Ranking minibinder variants against a DUF424 protein

The target is a DUF424 domain-containing protein from Nitrososphaerota.

Target sequence: MYAARTTQYQGSLMIDICDLELIGSKLEQDSLAIDLTEAYFKQEVITQEQAGELLKKCAIANLVGDKIVGQALSMKMAKEVSVKRISGVPFLMIFKFQQK

Starting minibinder sequence: MSPAEYKERVIDVALAAGQFVFDNRDATEDDLRAFIDDASAELGVDASLLDDSFVYLVLDNVRTMTASDLEKFNAAIRIMAPLIEPKPPSN

Structure prediction before any mutation:
């Protein structure tokens, strides 16, 4: 299960997905603090299957957590070198403007 | 400077990095890192906030973008901004 938000920007689907168990966490590493809020992510709660469909459809994805990032990597949506880890939590942005 | 002002400067460096590669499609990793270092120093931003994962994100995506794509890339960075609270240097 994931917390998810979808946004349309100029006809492109943007999605923000966070592992549900991470919602409410505050991450701190070095000079950076991140607040994984309900207000930002939890427009709805979705399944792994629903997240898979959104990842196929989106132009832009912002993904937080081991589960959703692992799912995206297993689907070949991004390279592992693009994953940023903050306090052990992976963050991944995907842009699909470079379609073949 | 205030945390809000610092955050805007961090965002400004990130957007400038994207624009740099958009304007210089042959830019290398070293070119982009040097640009980020220079822009970060100018604005008093900790360059390590824009690390290798960001460099790869920009290089892999921006070289083939249209201007419309870059607007969407920039919008995505700004939409993420409420999640992050970069802390200004102590000095």
């Amino acid at each position: 299960m994931y917390a998810a938000r979808t946004t349309q920007y100029q006809g492109s689907l943007m999605i923000d997905i966070c592992d549900l168990e991470l919602i409410g966490s505050k991450l701190e590493q070095d000079s950076l603090a991140i607040d994984l809020t309900e207000a930002y992510f939890k427009q709805e709660v979705i399944t792994q299957e629903q997240a898979g469909e959104l990842l196929k459809k989106c132009a832009i994805a912002n993904l937080v957590g081991d589960k959703i990032v692992g799912q995206a990597l297993s689907m070949k949506m991004a390279k592992e070198v693009s994953v940023k880890r903050i306090s052990g939590v992976p963050f991944l942005m995907i842009f699909k403007f470079q379609q073949k | 400077m205030s945390p809000a002002e610092y955050k805007e400067r961090v965002i400004d460096v990130a957007l400038a990095a994207g624009q740099f590669v958009f304007d210089n499609r042959d830019a290398t990793e070293d070119d982009l890192r040097a640009f980020i270092d220079d822009a970060s120093a100018e604005l008093g931003v900790d360059a390590s906030l824009l690390d290798d994962s960001f460099v790869y994100l920009v290089l892999d995506n921006v070289r083939t973008m249209t201007a419309s794509d870059l607007e969407k890339f920039n919008a995505a960075i700004r939409i993420m901004a409420p999640l992050i609270e970069p802390k200004p240097p102590s000095n």

All structures and binding effects described here are computed predictions, and none has been measured.

Trial 1. What does M65->Y, in a loop of the starting binder, do to the interface? Prediction: the mutation is neutral. The binder's methionine rests against target F97, and tyrosine does the same. Pairing two aromatic rings brings no evident advantage here, so the starting design remains the current lead, on which each trial is built until a variant replaces it.

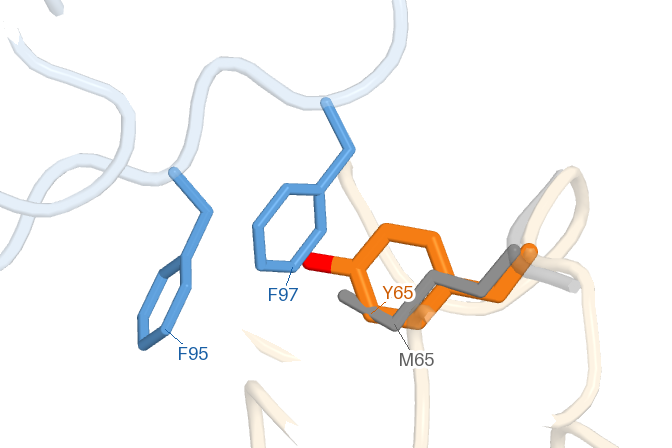
M65->Y near target F95 and F97, with the old side chain in gray, the new one in orange and target residues in blue. Only one of the repeated predictions is pictured each time, with dashes for its possible hydrogen bonds; the text follows the consensus of the predictions, so the two can differ.

Trial 2. How does the binder respond to L83->V, a shorter side chain in helix 4? Prediction: the variant scores level with the current lead and is set aside. Both residues touch target Y40 and F41 and form a backbone-to-backbone hydrogen bond with target D35. Valine apparently supplies enough nonpolar surface to do leucine's job.

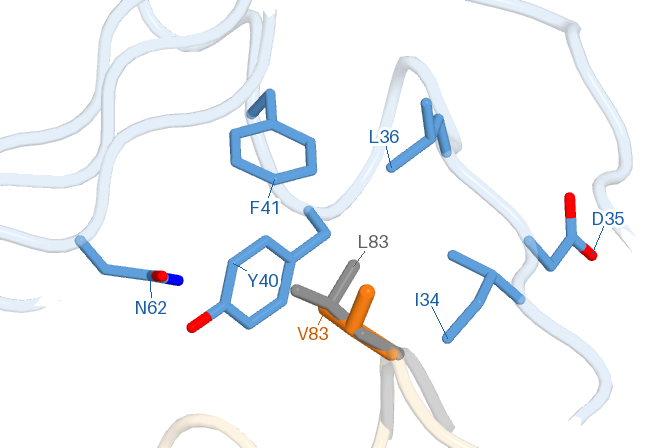
L83->V beside target D35, Y40 and F41.

Trial 3. What follows from T64->H in a binder loop? Prediction: binding is expected to stay about the same, and threonine is retained. T64 hydrogen-bonds to target Q98, whereas histidine only grazes that residue. The bond therefore seems to contribute little, as often happens when water can satisfy the same polar groups.

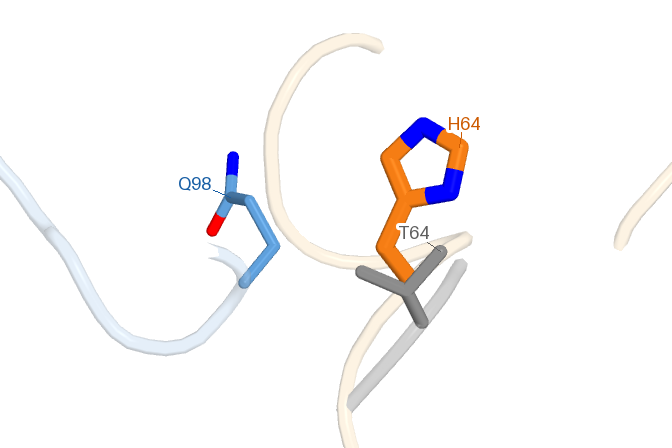
T64->H next to target Q98.

Trial 4. Does it matter if N61->V makes a polar position in the binder's helix 3 nonpolar? Prediction: the exchange is neutral and is not carried forward. Asparagine and valine both lie against target F95. Although valine is a natural partner for a phenyl ring, it reaches no additional target residue.

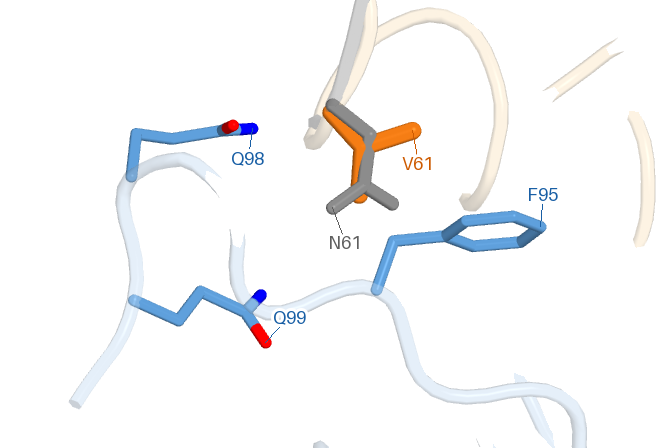
N61->V with target F95, Q98 and Q99.

Trial 5. What happens with L57->Y + M65->Q, which enlarges one binder side chain and makes another polar? Prediction: the pair is strongly deleterious and is discarded. In the current lead, L57 on helix 3 sits against target M93 and F95, while M65 meets target F97. The variant cannot be placed reliably on the target, so its contacts are unknown. Crowding at 57 and a loss of nonpolar contact at 65 are both possible causes.

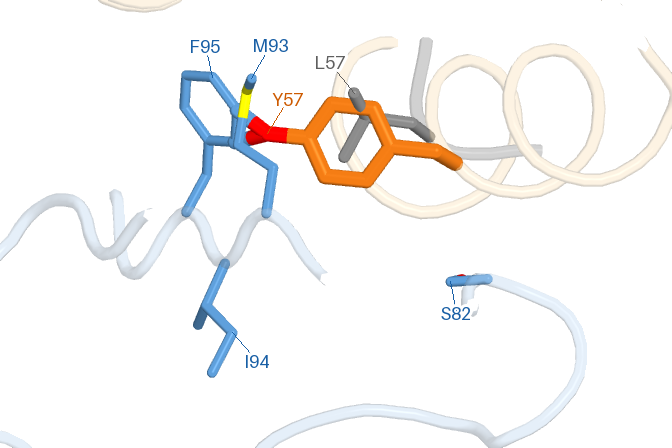
L57->Y among target S82, M93 and F95.

Trial 6. And if binder position 65 stays nonpolar, as in L57->Y + M65->L? Prediction: this variant also scores far below the current lead, which stands. Again, no trustworthy bound arrangement shows what becomes of the contacts with target M93, F95 and F97. Suspicion falls on the shared tyrosine, perhaps too bulky for leucine's place, although neither trial tests it alone.

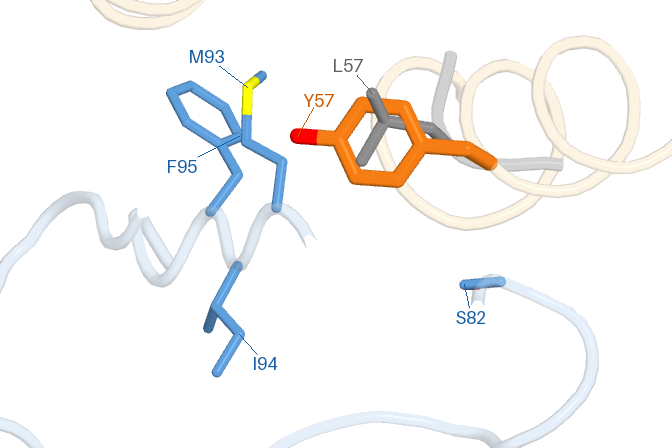
L57->Y with target M93, I94 and F95.

Trial 7. What is the effect of I79->H, which puts a polar ring on the binder's helix 4? Prediction: the variant is expected to bind much more tightly, and it becomes the current lead. Isoleucine touches only target M14. Histidine keeps that contact, rests against target D16 and hydrogen-bonds to target R5, D16 and Y40, with a further bond to Y40 involving the backbone. The likely lesson is that this patch offers polar partners that a hydrocarbon side chain cannot use, whereas histidine can both donate and accept hydrogen bonds.

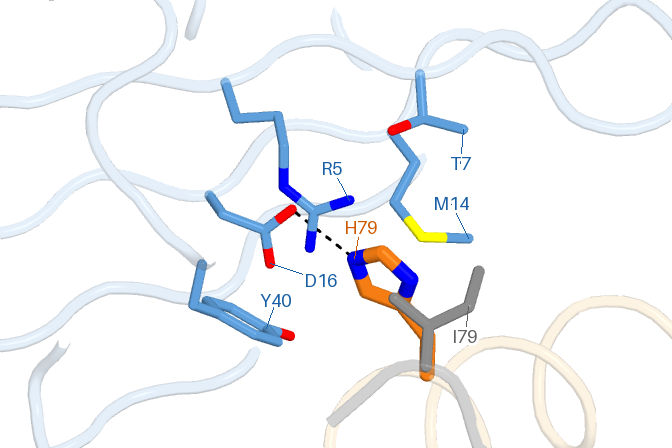
I79->H amid target R5, M14, D16 and Y40.

Trial 8. How does the binder fare when D51->T + K87->H replaces two charged loop residues? Prediction: the combination is deleterious, and neither mutation is kept. The salt bridge from D51 to target K84 becomes a hydrogen bond from threonine. At 87, histidine preserves lysine's contact and backbone pairing with target S31. Losing the charge pair is the more visible explanation, but the two effects cannot be separated.

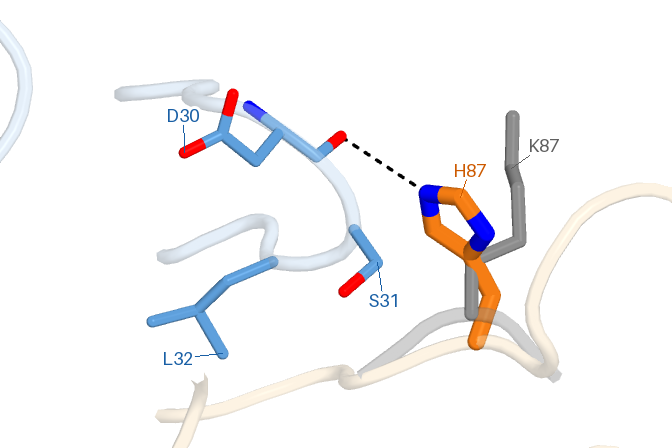
K87->H alongside target D30, S31 and L32.

Trial 9. What should we expect of M80->P + L83->I, both in the binder's helix 4? Prediction: the variant scores far below the current lead and is dropped. Beforehand, M80 contacts target N62 and M93, while L83 engages target D35, Y40 and F41. Afterwards, the binder's placement is too uncertain to assign contacts. Proline lacks the backbone hydrogen that helical bonding requires, so a distorted helix is a plausible cause.

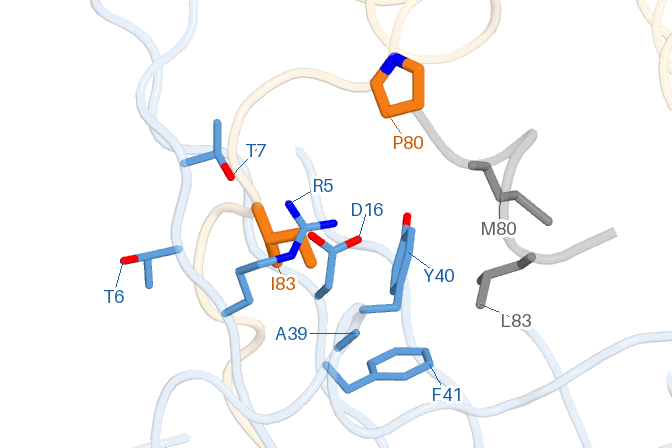
M80->P + L83->I, superimposed on the earlier design's pose, near target R5, D16, Y40 and F41.

Trial 10. What do two larger binder side chains, S53->R + L83->Y, bring? Prediction: modelled binding is much weaker, so the current lead is unchanged. S53 on helix 3 touches target S82 and K84; arginine keeps the K84 contact and hydrogen-bonds to the backbone of target V81 and V83. Tyrosine retains leucine's contacts, adds target I34, L36 and F91, and hydrogen-bonds to target N62. Elsewhere, binder L49 reaches target S31 and L32, while binder D60 loses its packing against target K79. These mostly added contacts do not explain the result, though fitting larger groups might carry a cost in strain.

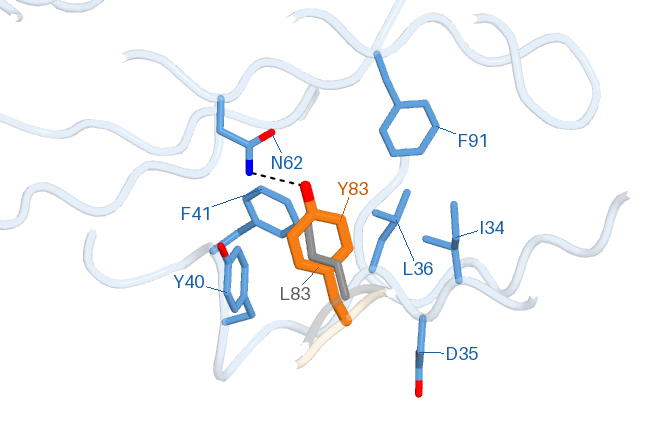
L83->Y surrounded by target I34, L36, Y40, F41, N62 and F91.

Trial 11. Where does K72->L + F73->V, in the binder's helix 4, rank? Prediction: it scores far below the current lead and goes no further. Leucine keeps lysine's contacts with target Y9, S12 and F97 and adds I60, but cannot form the hydrogen bond to S12. Valine still meets target F95, as phenylalanine does, and also touches F97. Binder M65 gains contact with target F95, while binder A76 loses it and binder H79 no longer packs against target D16. The missing hydrogen bond, the missing ring or a shift in helix seating could each contribute.

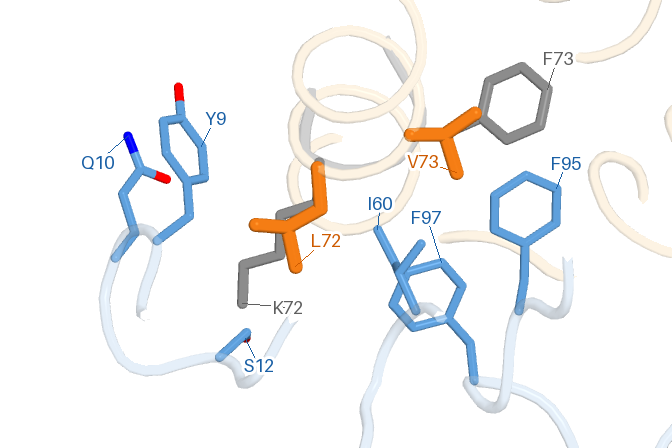
K72->L + F73->V facing target Y9, S12, I60, F95 and F97.

Trial 12. What comes of reshaping two nonpolar binder residues with M65->F + L83->I? Prediction: the pair is beneficial, and both mutations join H79 in the current lead. Phenylalanine takes over methionine's contact with target F97. Isoleucine, like leucine, lies against target Y40 and F41 and pairs with the backbone of D35. Binder E71 gains a hydrogen bond to target Q10, while binder H79 loses its packing against target D16. With the mutated positions keeping their partners, a better fit of shapes is plausible, but neither mutation can claim the credit. That I83 is tolerated here points toward proline as the problem in trial 9.

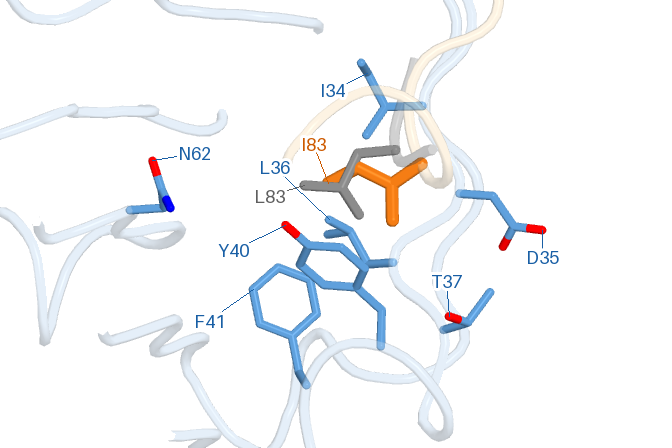
L83->I beside target I34, D35, Y40 and F41.

Trial 13. What happens when A76->L enlarges a small residue on the binder's helix 4? Prediction: the mutation is strongly deleterious, and alanine stays. A76 sits against target I60 and F95. Leucine touches both plus target M93, and binder F65 gains contact with target F95. The added contacts alone do not account for the decline. One reasonable inference is that alanine lets the helix sit close to the target's strands, where leucine is too large to fit comfortably.

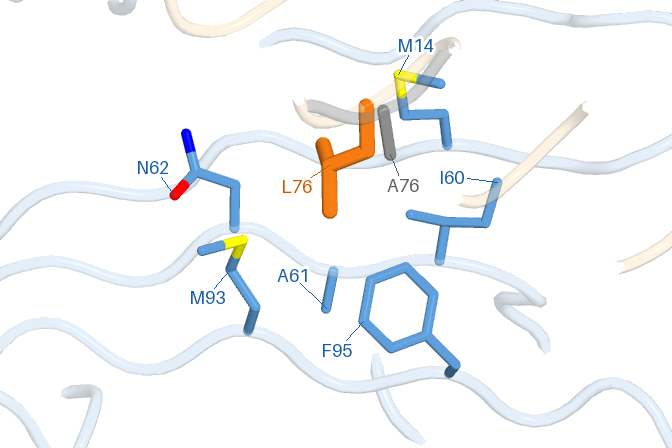
A76->L opposite target I60, M93 and F95.

Trial 14. How do the binder's loops respond to D51->Y + K87->R? Prediction: the variant is computed to bind more weakly than the current lead and is not adopted. Tyrosine gives up the salt bridge to target K84 and finds no lasting partner. Arginine reproduces what K87 does in this lead: a salt bridge to target E28, plus contact and backbone pairing with target S31. Binder M80 gains target Y40, but binder E71 loses its bond to target Q10 and binder I84 loses touch with target I34. Together with trial 8, this suggests that the negative charge at 51 matters, although position 87 changes both times.

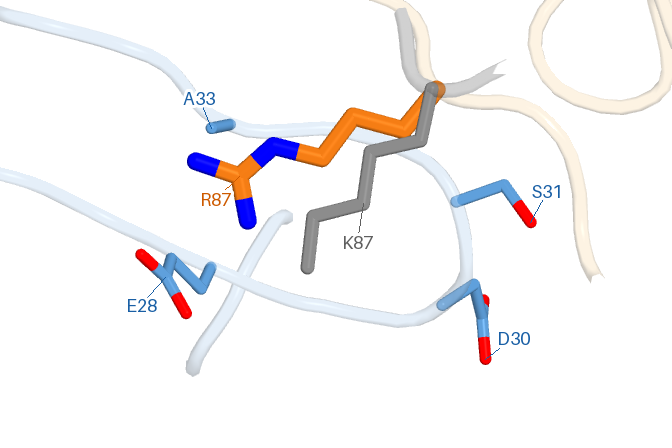
K87->R near target E28, D30 and S31.

Trial 15. What do two glutamates in the binder's helix 4, D69->E + P82->E, change? Prediction: the pair is neutral, leaving the current lead in place. Position 69 touches target F97 before and after, and position 82 likewise stays against target Y40. Binder L49 and I77 pick up target L32 and M93, respectively, and binder K72 bonds to the backbone of target Q10 as binder E71 loses its bond to that residue. Neither glutamate finds a salt bridge, which may be why so little changes overall.

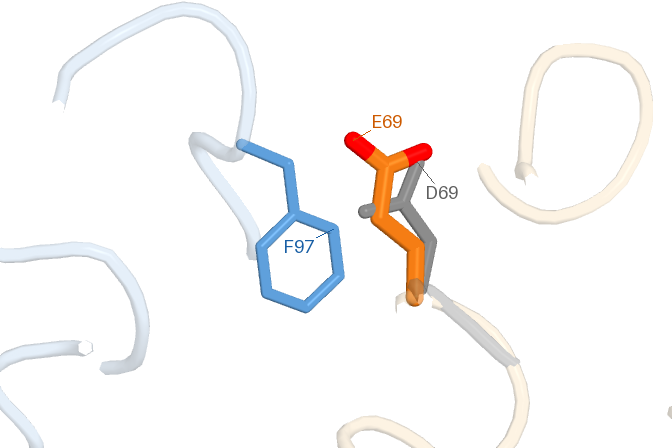
D69->E next to target F97.

Trial 16. What does the binder mutation D69->E do alone? Prediction: it scores about the same as the current lead, so aspartate is retained. Both acidic side chains rest against target F97, and the extra length seems unimportant. This also makes it unlikely that the previous trial hides two large, opposing effects.

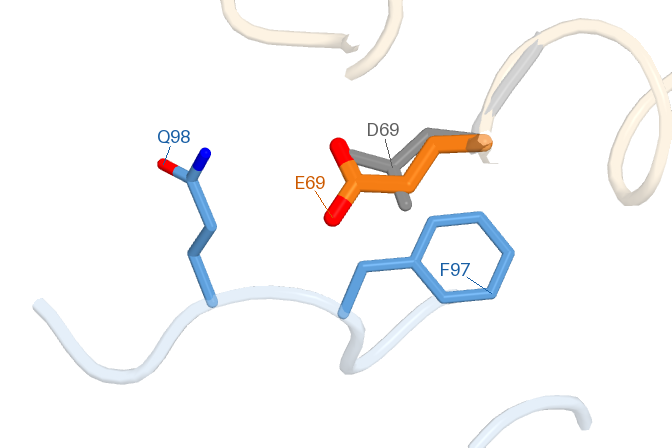
D69->E with target F97 and Q98.

Trial 17. What results from trimming the binder's helix 4 and its strand with M80->V + P86->A? Prediction: the variant scores above the current lead and replaces it. Valine maintains methionine's contact with target N62, and alanine, like proline, only brushes target S31 and L32. Binder L49 gains target L32 and binder I83 gains target I34, while the bond from binder E71 to target Q10 disappears. A smaller side chain or a less constrained backbone may let this region settle more closely, but their contributions are not isolated.

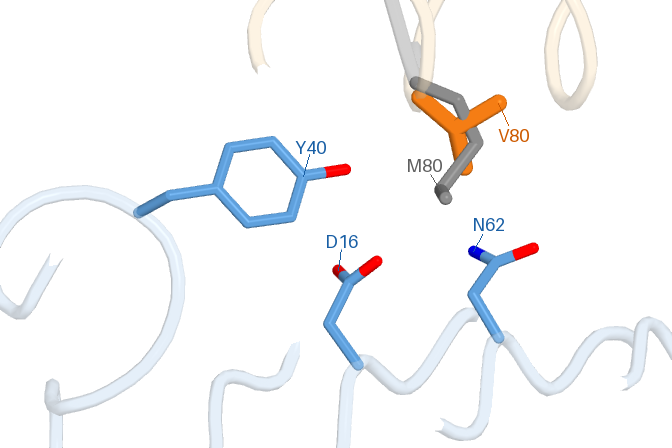
M80->V near target D16, Y40 and N62.

The best design overall is that of trial 17, carrying M65->F + I79->H + M80->V + L83->I + P86->A. It is predicted to bind much more tightly than the starting design, and its interface is modelled with confidence.

Final sequence: MSPAEYKERVIDVALAAGQFVFDNRDATEDDLRAFIDDASAELGVDASLLDDSFVYLVLDNVRTFTASDLEKFNAAIRHVAPIIEAKPPSN

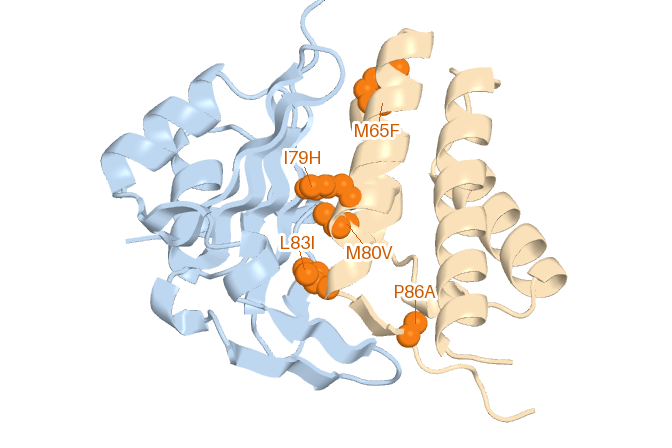
The whole final complex, with the target in pale blue, the binder in pale orange and side chains that differ from the start as orange spheres.

So what does this target want from a binder? The predictions most clearly favor histidine at binder position 79, where it can touch target M14 while hydrogen-bonding to target D16 and Y40. Nearby, they favor nonpolar side chains of the appropriate size: binder L57, F73 and a small A76 cover the target surface formed by I60, M93 and F95. Binder F65 meets target F97, binder V80 meets target N62, and binder I83 fits against target I34, Y40 and F41. Support for those three residues, and for binder A86, comes only from paired mutations.

The favored designs also keep their polar anchors. Binder D51 and D60 form salt bridges with target K84 and K79, binder K72 hydrogen-bonds to target S12, and the backbone at binder positions 83, 85 and 87 pairs with target D35, A33 and S31. Binder positions 61, 64 and 69 appear indifferent to the replacements tried.

The predictions argue directly against leucine at binder position 76. With less certainty about the individual cause, they also disfavor tyrosine at 57, proline at 80, removing the charge at 51, enlarging 53 and 83 together, and giving up K72 and F73 together. On this target, they favor well-matched size and polarity over simply touching more residues.